Helix by helix: substitutions in a designed binder for a bacterial transposase family protein

The target is a transposase family protein from Bacteria, and the chain used here may be only one domain of it.

Target sequence: MNQSLLYHAFGVREGYDYVRTEYHHGTVEFHLAVQSRLLICPHCEGRDVIRRGKRFRRIQTVPIGLKPVFLVTEVPRCQCRQCGQVFEVAPLLPRPMSTTPNG

Starting binder, 81 residues: SNHIMKKAEEFLSIIKKKYKNKLSRKQRQIAMRKFLEIFFNIMDNGKLSERLVKKVLRELKKHISPKIADKMIKDLRKFLQ

In silico complex, binder last:
């Protein structure tokens, strides 16, 4: 599923790539990767960074029918080559708007 | 499972393009979610549920003109042939 479809269906902003969908009878997970353009050092704003690992965050979004839907995104841990700072790239994924019609 | 999801992506792209100027952004969002519900159901059950299609059609008609909603369901059936 491309970025545009995830944005229109679930509000996934630019900077995320679709990796895969995992289906369980009770839930749906869309797995996302973080594009390099989001890897910016918060100390010096440098873009010359090295990925030093990652963890994952599972963020609930709008359900599809009766199935809960989650966005599962990597949270890269990076080291800036300019200043040496180690940092994580926090997710910029939206939560469902409270005024959005239930599908 | 990746096969059905790929088909869902293709169909949603077709609907977005075909109805771009006939639906508001909110109407398109609702429609895309409702068609995803159908494709998820196919993934679970291995076949198209006519009961779910009828339910989806009724829900689409709450937000989208009946003529366009009927066309969208016809598009879905042709796509799934």
């Amino acid at each position: 599923m491309n970025q545009s479809l995830l944005y229109h269906a679930f509000g996934v902003r630019e900077g995320y790539d679709y990796v895969r969908t995992e289906y369980h009878h009770g839930t749906v997970e869309f797995h996302l990767a973080v594009q390099s353009r989001l890897l910016i050092c918060p100390h010096c704003e440098g873009r010359d960074v090295i990925r030093r690992g990652k963890r994952f965050r599972r963020i609930q979004t709008v359900p599809i029918g009766l199935k809960p839907v989650f966005l599962v995104t990597e949270v890269p841990r990076c080291q800036c080559r300019q200043c040496g700072q180690v940092f994580e790239v926090a997710p910029l994924l939206p939560r469902p708007m409270s005024t959005t019609p239930n599908g | 499972s990746n096969h059905i999801m790929k088909k869902a992506e293709e169909f949603l792209s077709i609907i977005k393009k075909k109805y771009k100027n006939k639906l508001s952004r909110k109407q398109r969002q609702i429609a895309m979610r409702k068609f995803l519900e159908i494709f998820f159901n196919i993934m679970d059950n291995g076949k198209l549920s006519e009961r779910l299609v009828k339910k989806v059609l009724r829900e689409l008609k709450k937000h989208i003109s009946p003529k366009i909603a009927d066309k969208m369901i016809k598009d879905l059936r042709k796509f799934l042939q």

Nobody has made or tested any of the binders described here; the structures are computed models, and every effect on binding is a prediction.

The first round puts lysine in place of Phe40, in the binder's second helix. With the starting design as the baseline, this substitution lowers predicted affinity for the target. Phe40 lies against the target's Tyr23, Val28 and Ile64, a largely greasy patch. The model finds no dependable placement for Lys40 there. The likely reason is that a charged side chain gains little from nonpolar neighbors and pays a price for losing water. Phe40 stays in the working design.

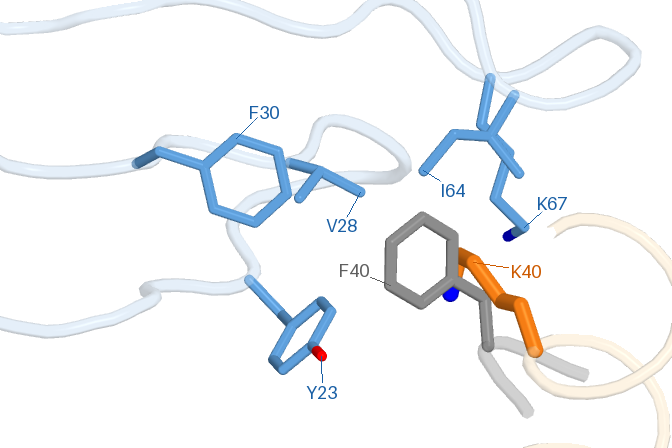
Lysine in place of Phe40, with the old side chain in gray, the new one in orange and the target's Tyr23, Val28, Phe30, Ile64 and Lys67 in blue. Here and below, any dashes link polar atoms that lie close in one sampled model; the description keeps to bonds found in a majority of the models.

The second round puts glutamate in place of Asp44, further along the same helix. On this prediction, the substitution would make binding no different. Asp44 forms a salt bridge with the target's Lys67, and Glu44 forms the same one. Both side chains are negatively charged, and the extra length of glutamate seems to matter little. The working design keeps aspartate.

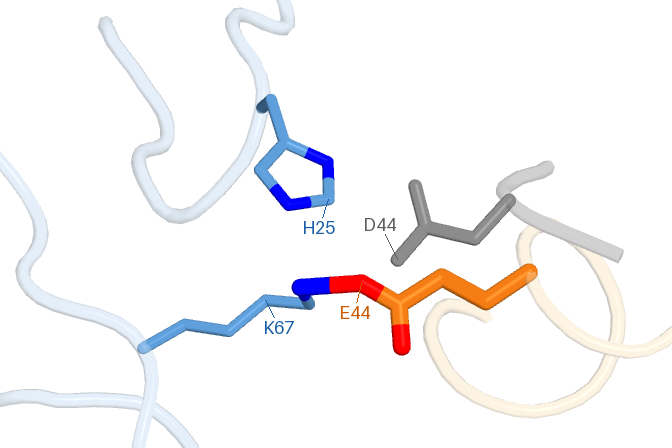
Glutamate in place of Asp44, shown with the target's His25 and Lys67.

The third round moves to the first helix, with asparagine in place of Glu9. With this substitution applied, binding to the target is presumably maintained. The side chain of Glu9 hydrogen-bonds to the backbone of the target's Met1 and Asn2 and rests against Met1 and Leu5. Asn9 keeps only the contact with Met1, while the binder's Met32 picks up one with Leu5. Asparagine is shorter and uncharged, so the lost contacts are no surprise; that they cost so little suggests they were not contributing much. Glu9 remains.

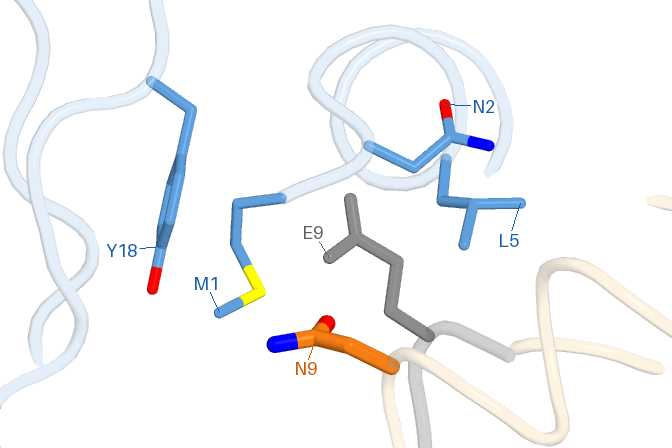
Asparagine in place of Glu9, shown with the target's Met1, Asn2, Leu5 and Tyr18.

The fourth round returns to position 44, this time with threonine in place of Asp44. When it is introduced into the working design, predicted binding to the target is weakened. The salt bridge to the target's Lys67 disappears, and Thr44 has no position the model can settle on. Threonine is polar but carries no charge, so it cannot replace the attraction that both aspartate and glutamate offer this lysine. Asp44 stays.

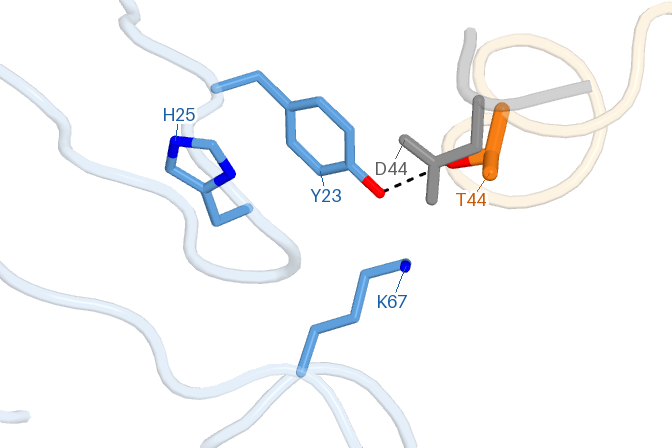
Threonine in place of Asp44, shown with the target's Tyr23, His25 and Lys67.

The fifth round puts arginine in place of Lys16, in the first helix. With the working design as the baseline, this substitution keeps predicted affinity for the target where it was. Lys16 hydrogen-bonds to the target's Ser4 and His8 and also lies against His8. Arg16 gives all of that up and sits against Leu5 instead, while the whole binder shifts slightly in its pose and Met32 also reaches Leu5. The positive charge is the same in both, and the new contacts may offset the old ones. Lysine is retained.

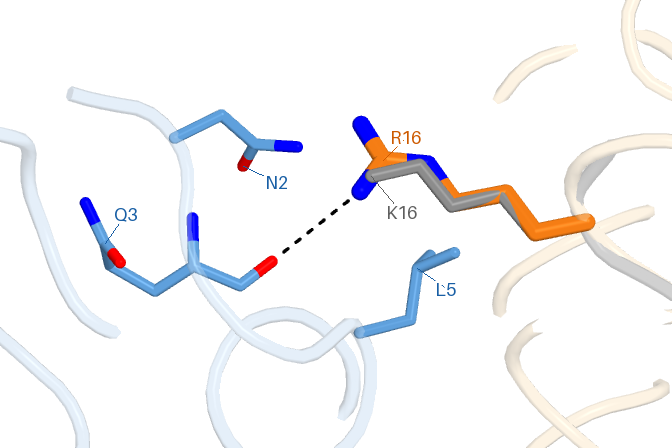
Arginine in place of Lys16, with the old binder laid onto the new pose and the target's Asn2, Gln3 and Leu5 shown.

The sixth round puts arginine in place of Lys34, in the second helix. On this prediction, the substitution would make binding no different. Neither side chain holds a lasting contact with the target, and the two carry the same charge, so a flat result is what one would expect. Glu9 does lose its contacts with the target's Met1 in this model, but that is some way from the substitution and has no visible consequence. Lys34 stays.

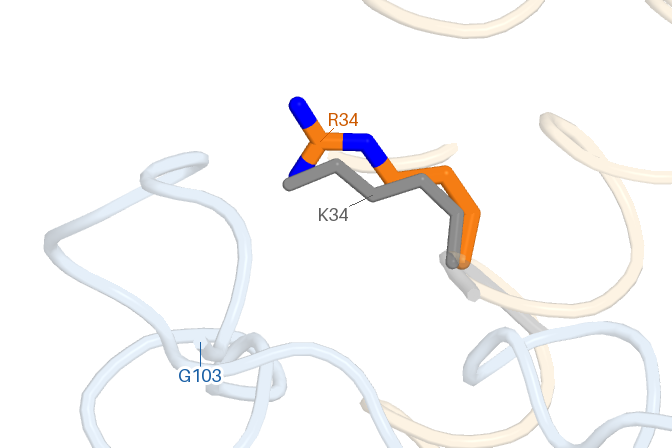
Arginine in place of Lys34, shown with the target's Gly103.

The seventh round goes back to position 40, with methionine in place of Phe40. With this substitution applied, binding to the target is presumably maintained. Met40 still covers the target's Val28 and Ile64; it loses Tyr23 and gains contact with Lys67. Unlike lysine, methionine is nonpolar, which probably explains why this patch accepts it. Since it offers no advantage, phenylalanine is kept.

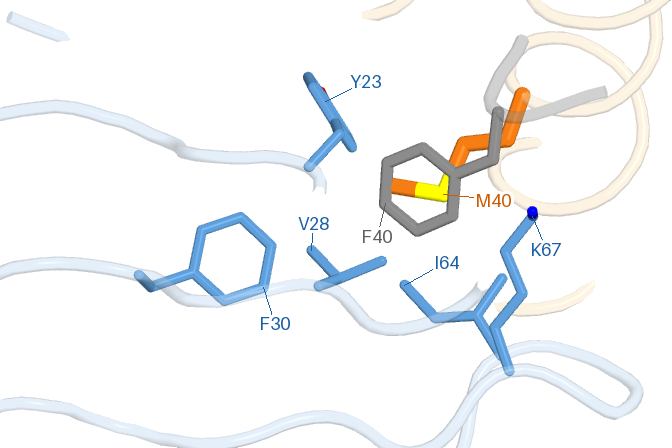
Methionine in place of Phe40, shown with the target's Tyr23, Val28, Phe30, Ile64 and Lys67.

The eighth round puts alanine in place of Ser1, in the loop at the start of the binder. When it is introduced into the working design, predicted binding to the target is improved. Neither serine nor alanine has a steady contact with the target. The differences appear elsewhere: Leu36 now rests against the target's Met1, and the backbone of Phe40 hydrogen-bonds to Tyr23. Nothing in the contacts ties these changes to position 1, so the gain is unexplained. Ala1 is carried forward.

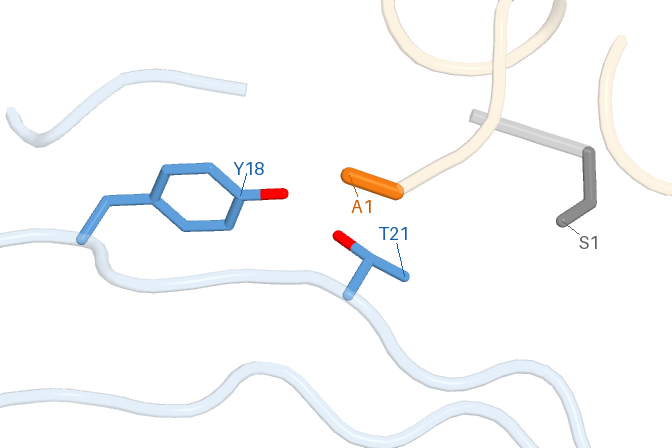
Alanine in place of Ser1, with the old binder laid onto the new pose and the target's Tyr18 and Thr21 shown.

The ninth round puts serine in place of Glu9. With the working design as the baseline, this substitution raises predicted affinity for the target. Glu9 bonds to the backbone of the target's Met1 and to Asn2, and lies against Met1 and Leu5. Ser9 keeps only the hydrogen bond to the Met1 backbone. Meanwhile the binder's Arg28 gains a hydrogen bond and a packing contact with His8. One possible reading is that a small polar side chain keeps the useful bond without holding a charge beside nonpolar Met1 and Leu5, although asparagine, also uncharged, brought no gain. Ser9 joins the working design.

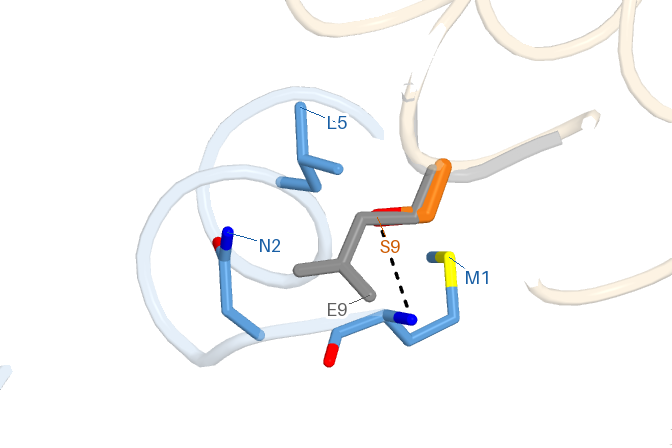
Serine in place of Glu9, shown with the target's Met1, Asn2 and Leu5.

The tenth round puts aspartate in place of Ala1. On this prediction, the substitution would make binding no different. Asp1 acquires contacts that alanine lacks: hydrogen bonds to the backbone of the target's Met1 and to Tyr18, plus packing on Tyr18. In the same model Met5 leaves Thr21 and Arg28 loses its hydrogen bond to His8. The new polar contacts may simply be cancelled by those losses, or by the cost of stripping water from a charged group. Ala1 stays.

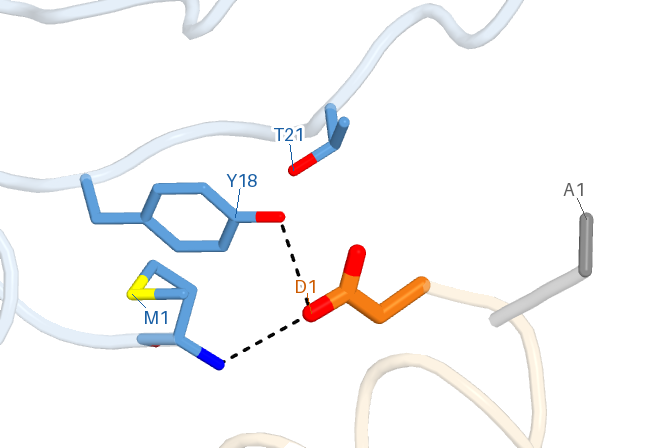
Aspartate in place of Ala1, with the old binder laid onto the new pose and the target's Met1, Tyr18 and Thr21 shown.

The eleventh round makes two substitutions together: methionine in place of Ser13 in the first helix, and leucine in place of Met32 in the second. With both applied, binding to the target is presumably enhanced. Ser13 hardly reaches the target's Leu5, whereas Met13 packs against it. Leu32 keeps the contact with His8 that Met32 had, and Leu36 now meets Ile64. The added nonpolar contact at position 13 is a plausible source of the gain, but the two changes were never separated, so neither can claim it. Both are carried forward.

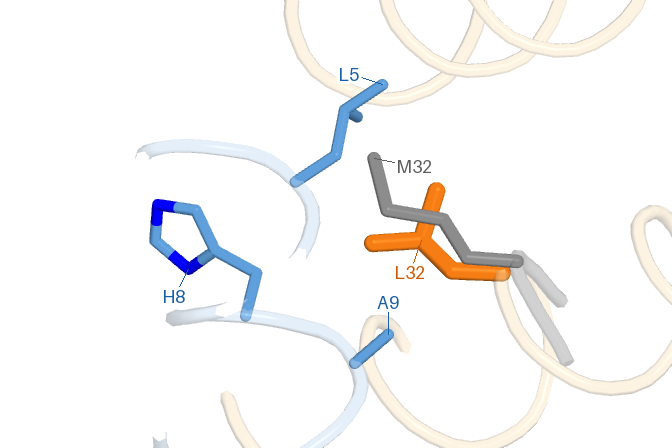
Leucine in place of Met32, one of the round's two substitutions, shown with the target's Leu5, His8 and Ala9.

The twelfth round puts leucine in place of Phe40. When it is introduced into the working design, predicted binding to the target is left essentially unchanged. Leu40 still packs on the target's Val28, Ile64 and Lys67, but both contacts with Tyr23 go, the packing and the backbone hydrogen bond. As with methionine, nonpolar character appears to be enough here, and an aromatic ring is not essential. Phe40 remains.

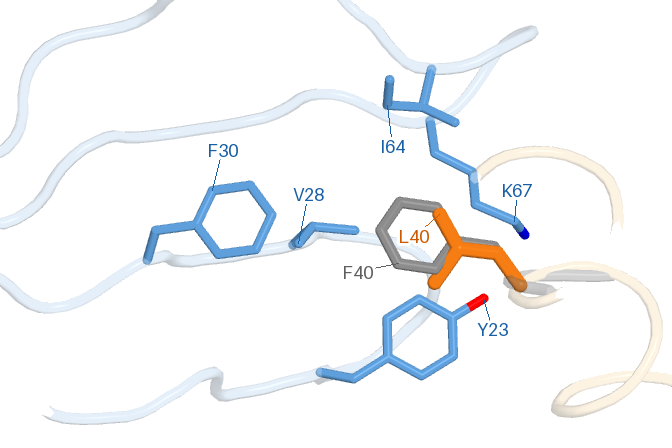
Leucine in place of Phe40, shown with the target's Tyr23, Val28, Phe30, Ile64 and Lys67.

The thirteenth round puts proline in place of Gln29, in the second helix. With the working design as the baseline, this substitution keeps predicted affinity for the target level. Gln29 rests on the target's Ala9; Pro29 rests on His8. Nearby, Lys16 gains contact with Leu5 and Arg33 with Phe10. One modest packing contact is exchanged for another, which fits the flat result. Proline often disturbs helices, so the glutamine that stays is also the more conventional choice.

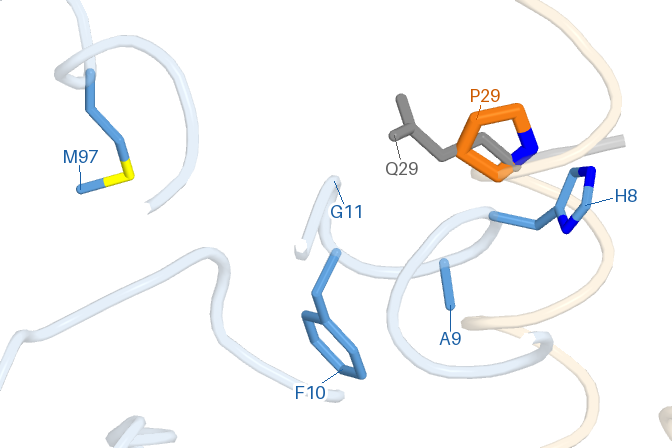
Proline in place of Gln29, shown with the target's His8, Ala9, Phe10, Gly11 and Met97.

The fourteenth round puts glutamine in place of Leu32. On this prediction, the substitution would make binding much weaker. Leu32 packs on the target's His8, and the model cannot place Gln32 with any assurance. Glutamine is similar in reach but polar, so the probable problem is the loss of a nonpolar surface at this spot. Leu32 stays.

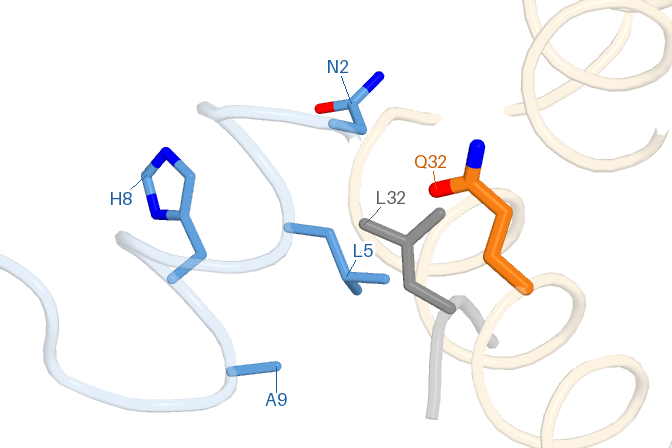
Glutamine in place of Leu32, shown with the target's Asn2, Leu5, His8 and Ala9.

The fifteenth round puts valine in place of Leu12, in the first helix. With this substitution applied, binding to the target is presumably reduced, and by a large margin. Leu12 packs on the target's Leu5; Val12 has no well-defined place in the model. Valine is just as nonpolar but smaller, which suggests that this position needs leucine's size as well as its greasiness. Leu12 stays.

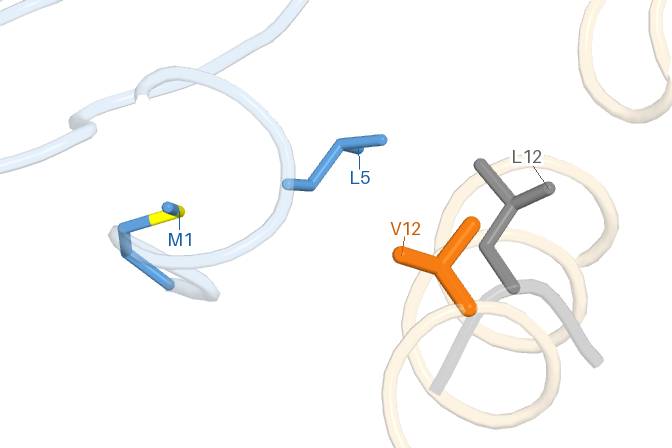
Valine in place of Leu12, shown with the target's Met1 and Leu5.

The sixteenth round again makes two substitutions, both in the second helix: isoleucine in place of Arg33 and tyrosine in place of Glu37. When they are introduced into the working design, predicted binding to the target is greatly weakened. Ile33 still touches Val62 and Ile64 but loses arginine's hydrogen bond to the backbone of the target's Ala9, a bond isoleucine's side chain cannot make. Gln29 takes up a bond to that same backbone, evidently without rescuing the design. Tyr37 keeps glutamate's contacts with Ile64 and Gly65. The lost bond is a reasonable suspect, but the pair was only tried together. Arg33 and Glu37 both remain.

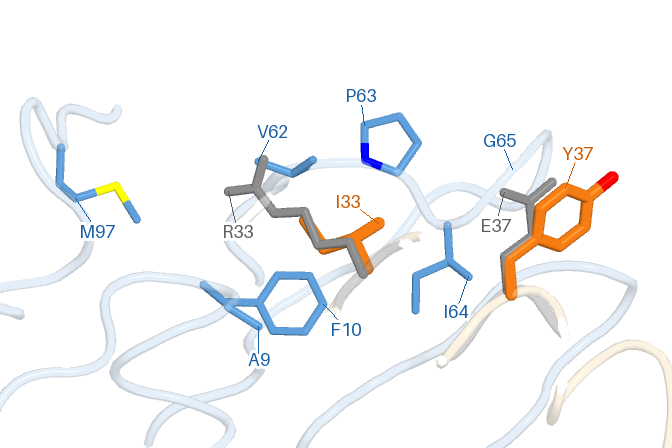
Isoleucine in place of Arg33 and tyrosine in place of Glu37, shown with the target's Ala9, Phe10, Val62, Pro63, Ile64, Gly65 and Met97.

The seventeenth round puts asparagine in place of Arg28, at the second helix's contact with His8. With the working design as the baseline, this substitution keeps predicted affinity for the target unchanged. Arg28 both hydrogen-bonds to the target's His8 and packs on it; the shorter Asn28 only grazes it. Lys16 gains contact with Leu5, which may compensate. Arginine's bond to His8 therefore looks dispensable. Arg28 is kept.

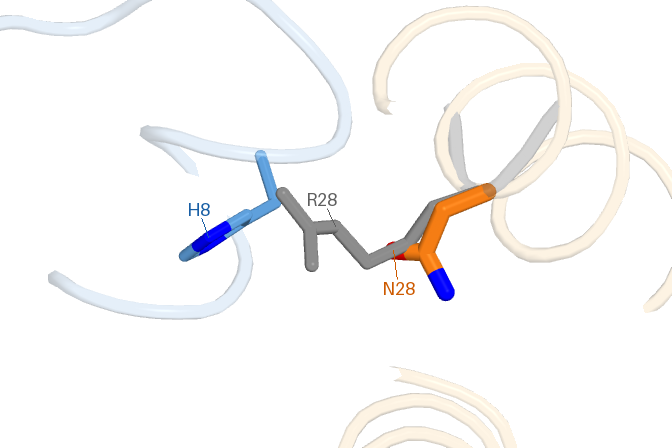
Asparagine in place of Arg28, shown with the target's His8.

The eighteenth round puts phenylalanine in place of Arg28. On this prediction, the substitution would make binding stronger. Phe28 gives up the hydrogen bond but still packs on the target's His8, where Lys20 now joins it. Leu36 moves from Ile64 to Met1, while Lys16 loses its packing on His8 and Glu37 its contact with Ile64. An aromatic side chain is a natural partner for histidine's ring, which may outweigh these scattered losses. Phe28 is carried forward.

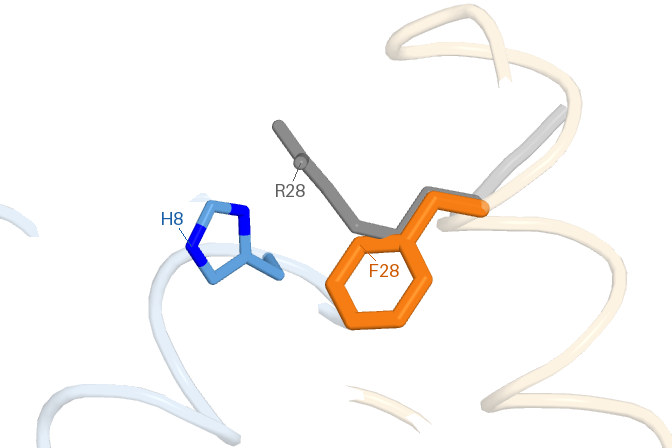
Phenylalanine in place of Arg28, shown with the target's His8.

The nineteenth round puts alanine in place of Leu32. With this substitution applied, binding to the target is presumably reduced, again by a large margin. Leu32 packs on the target's His8 and Ala9, and Ala32 is left with a marginal touch on Ala9. The binder shifts, and Ser9 and Lys16 lose their hydrogen bonds to the Met1 backbone and Ser4. New contacts from Met5, Met13 and Lys16 do not appear to make up for this. Alanine is nonpolar but probably too small to fill the space. Leu32 stays.

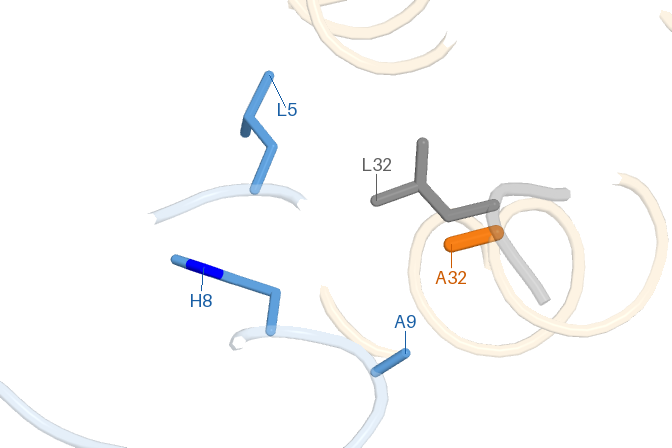
Alanine in place of Leu32, shown with the target's Leu5, His8 and Ala9.

The best design overall is therefore the one that emerged from the eighteenth round, with Ala1, Ser9, Met13, Phe28 and Leu32 in place of the original residues. Its predicted binding is far stronger than that of the starting design.

Final binder: ANHIMKKASEFLMIIKKKYKNKLSRKQFQIALRKFLEIFFNIMDNGKLSERLVKKVLRELKKHISPKIADKMIKDLRKFLQ

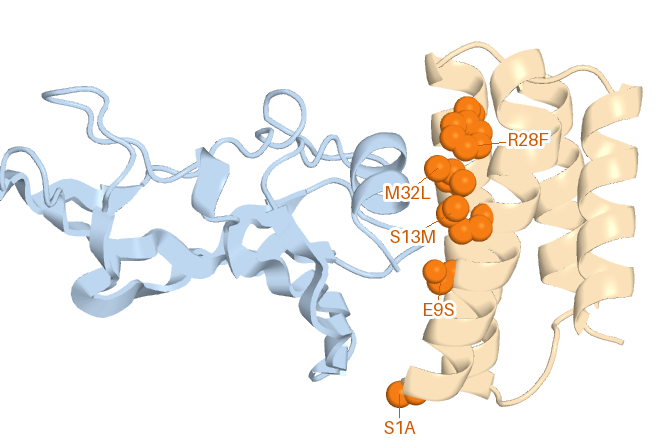
The whole final complex, with the target in pale blue, the binder in pale orange and the side chains that differ from the start as orange spheres.

What this target wants, as far as the predictions go, is a binder with two helices that present mostly nonpolar side chains, plus a few well-placed polar ones. The firmest demands are at positions 12 and 32. Leucine is favored at 12, against the target's Met1 and Leu5, and valine there is best avoided. Leucine is also favored at 32, against His8 and Ala9, where both polar glutamine and small alanine are predicted to be very costly. Whether leucine at 32 beats the original methionine is unsettled, because it arrived together with Met13.

Position 40 faces Val28, Ile64 and Lys67 and favors a sizeable nonpolar side chain; phenylalanine, methionine and leucine are predicted to serve equally, and lysine is not. Position 44 favors a negative charge opposite Lys67, from either aspartate or glutamate, over uncharged threonine. At position 28, beside His8, phenylalanine is favored over arginine or asparagine. At position 9, serine is favored over glutamate, though the reason is less clear.

Arg33, which bonds to the backbone of Ala9, and Glu37 are safest left alone, since changing both together is predicted to be very damaging and the blame cannot be divided. Positions 16, 29 and 34 tolerated the single changes tried. Alanine at position 1 is predicted to help for no visible reason, and aspartate's extra contacts there added nothing, a reminder that more contacts need not mean stronger predicted binding.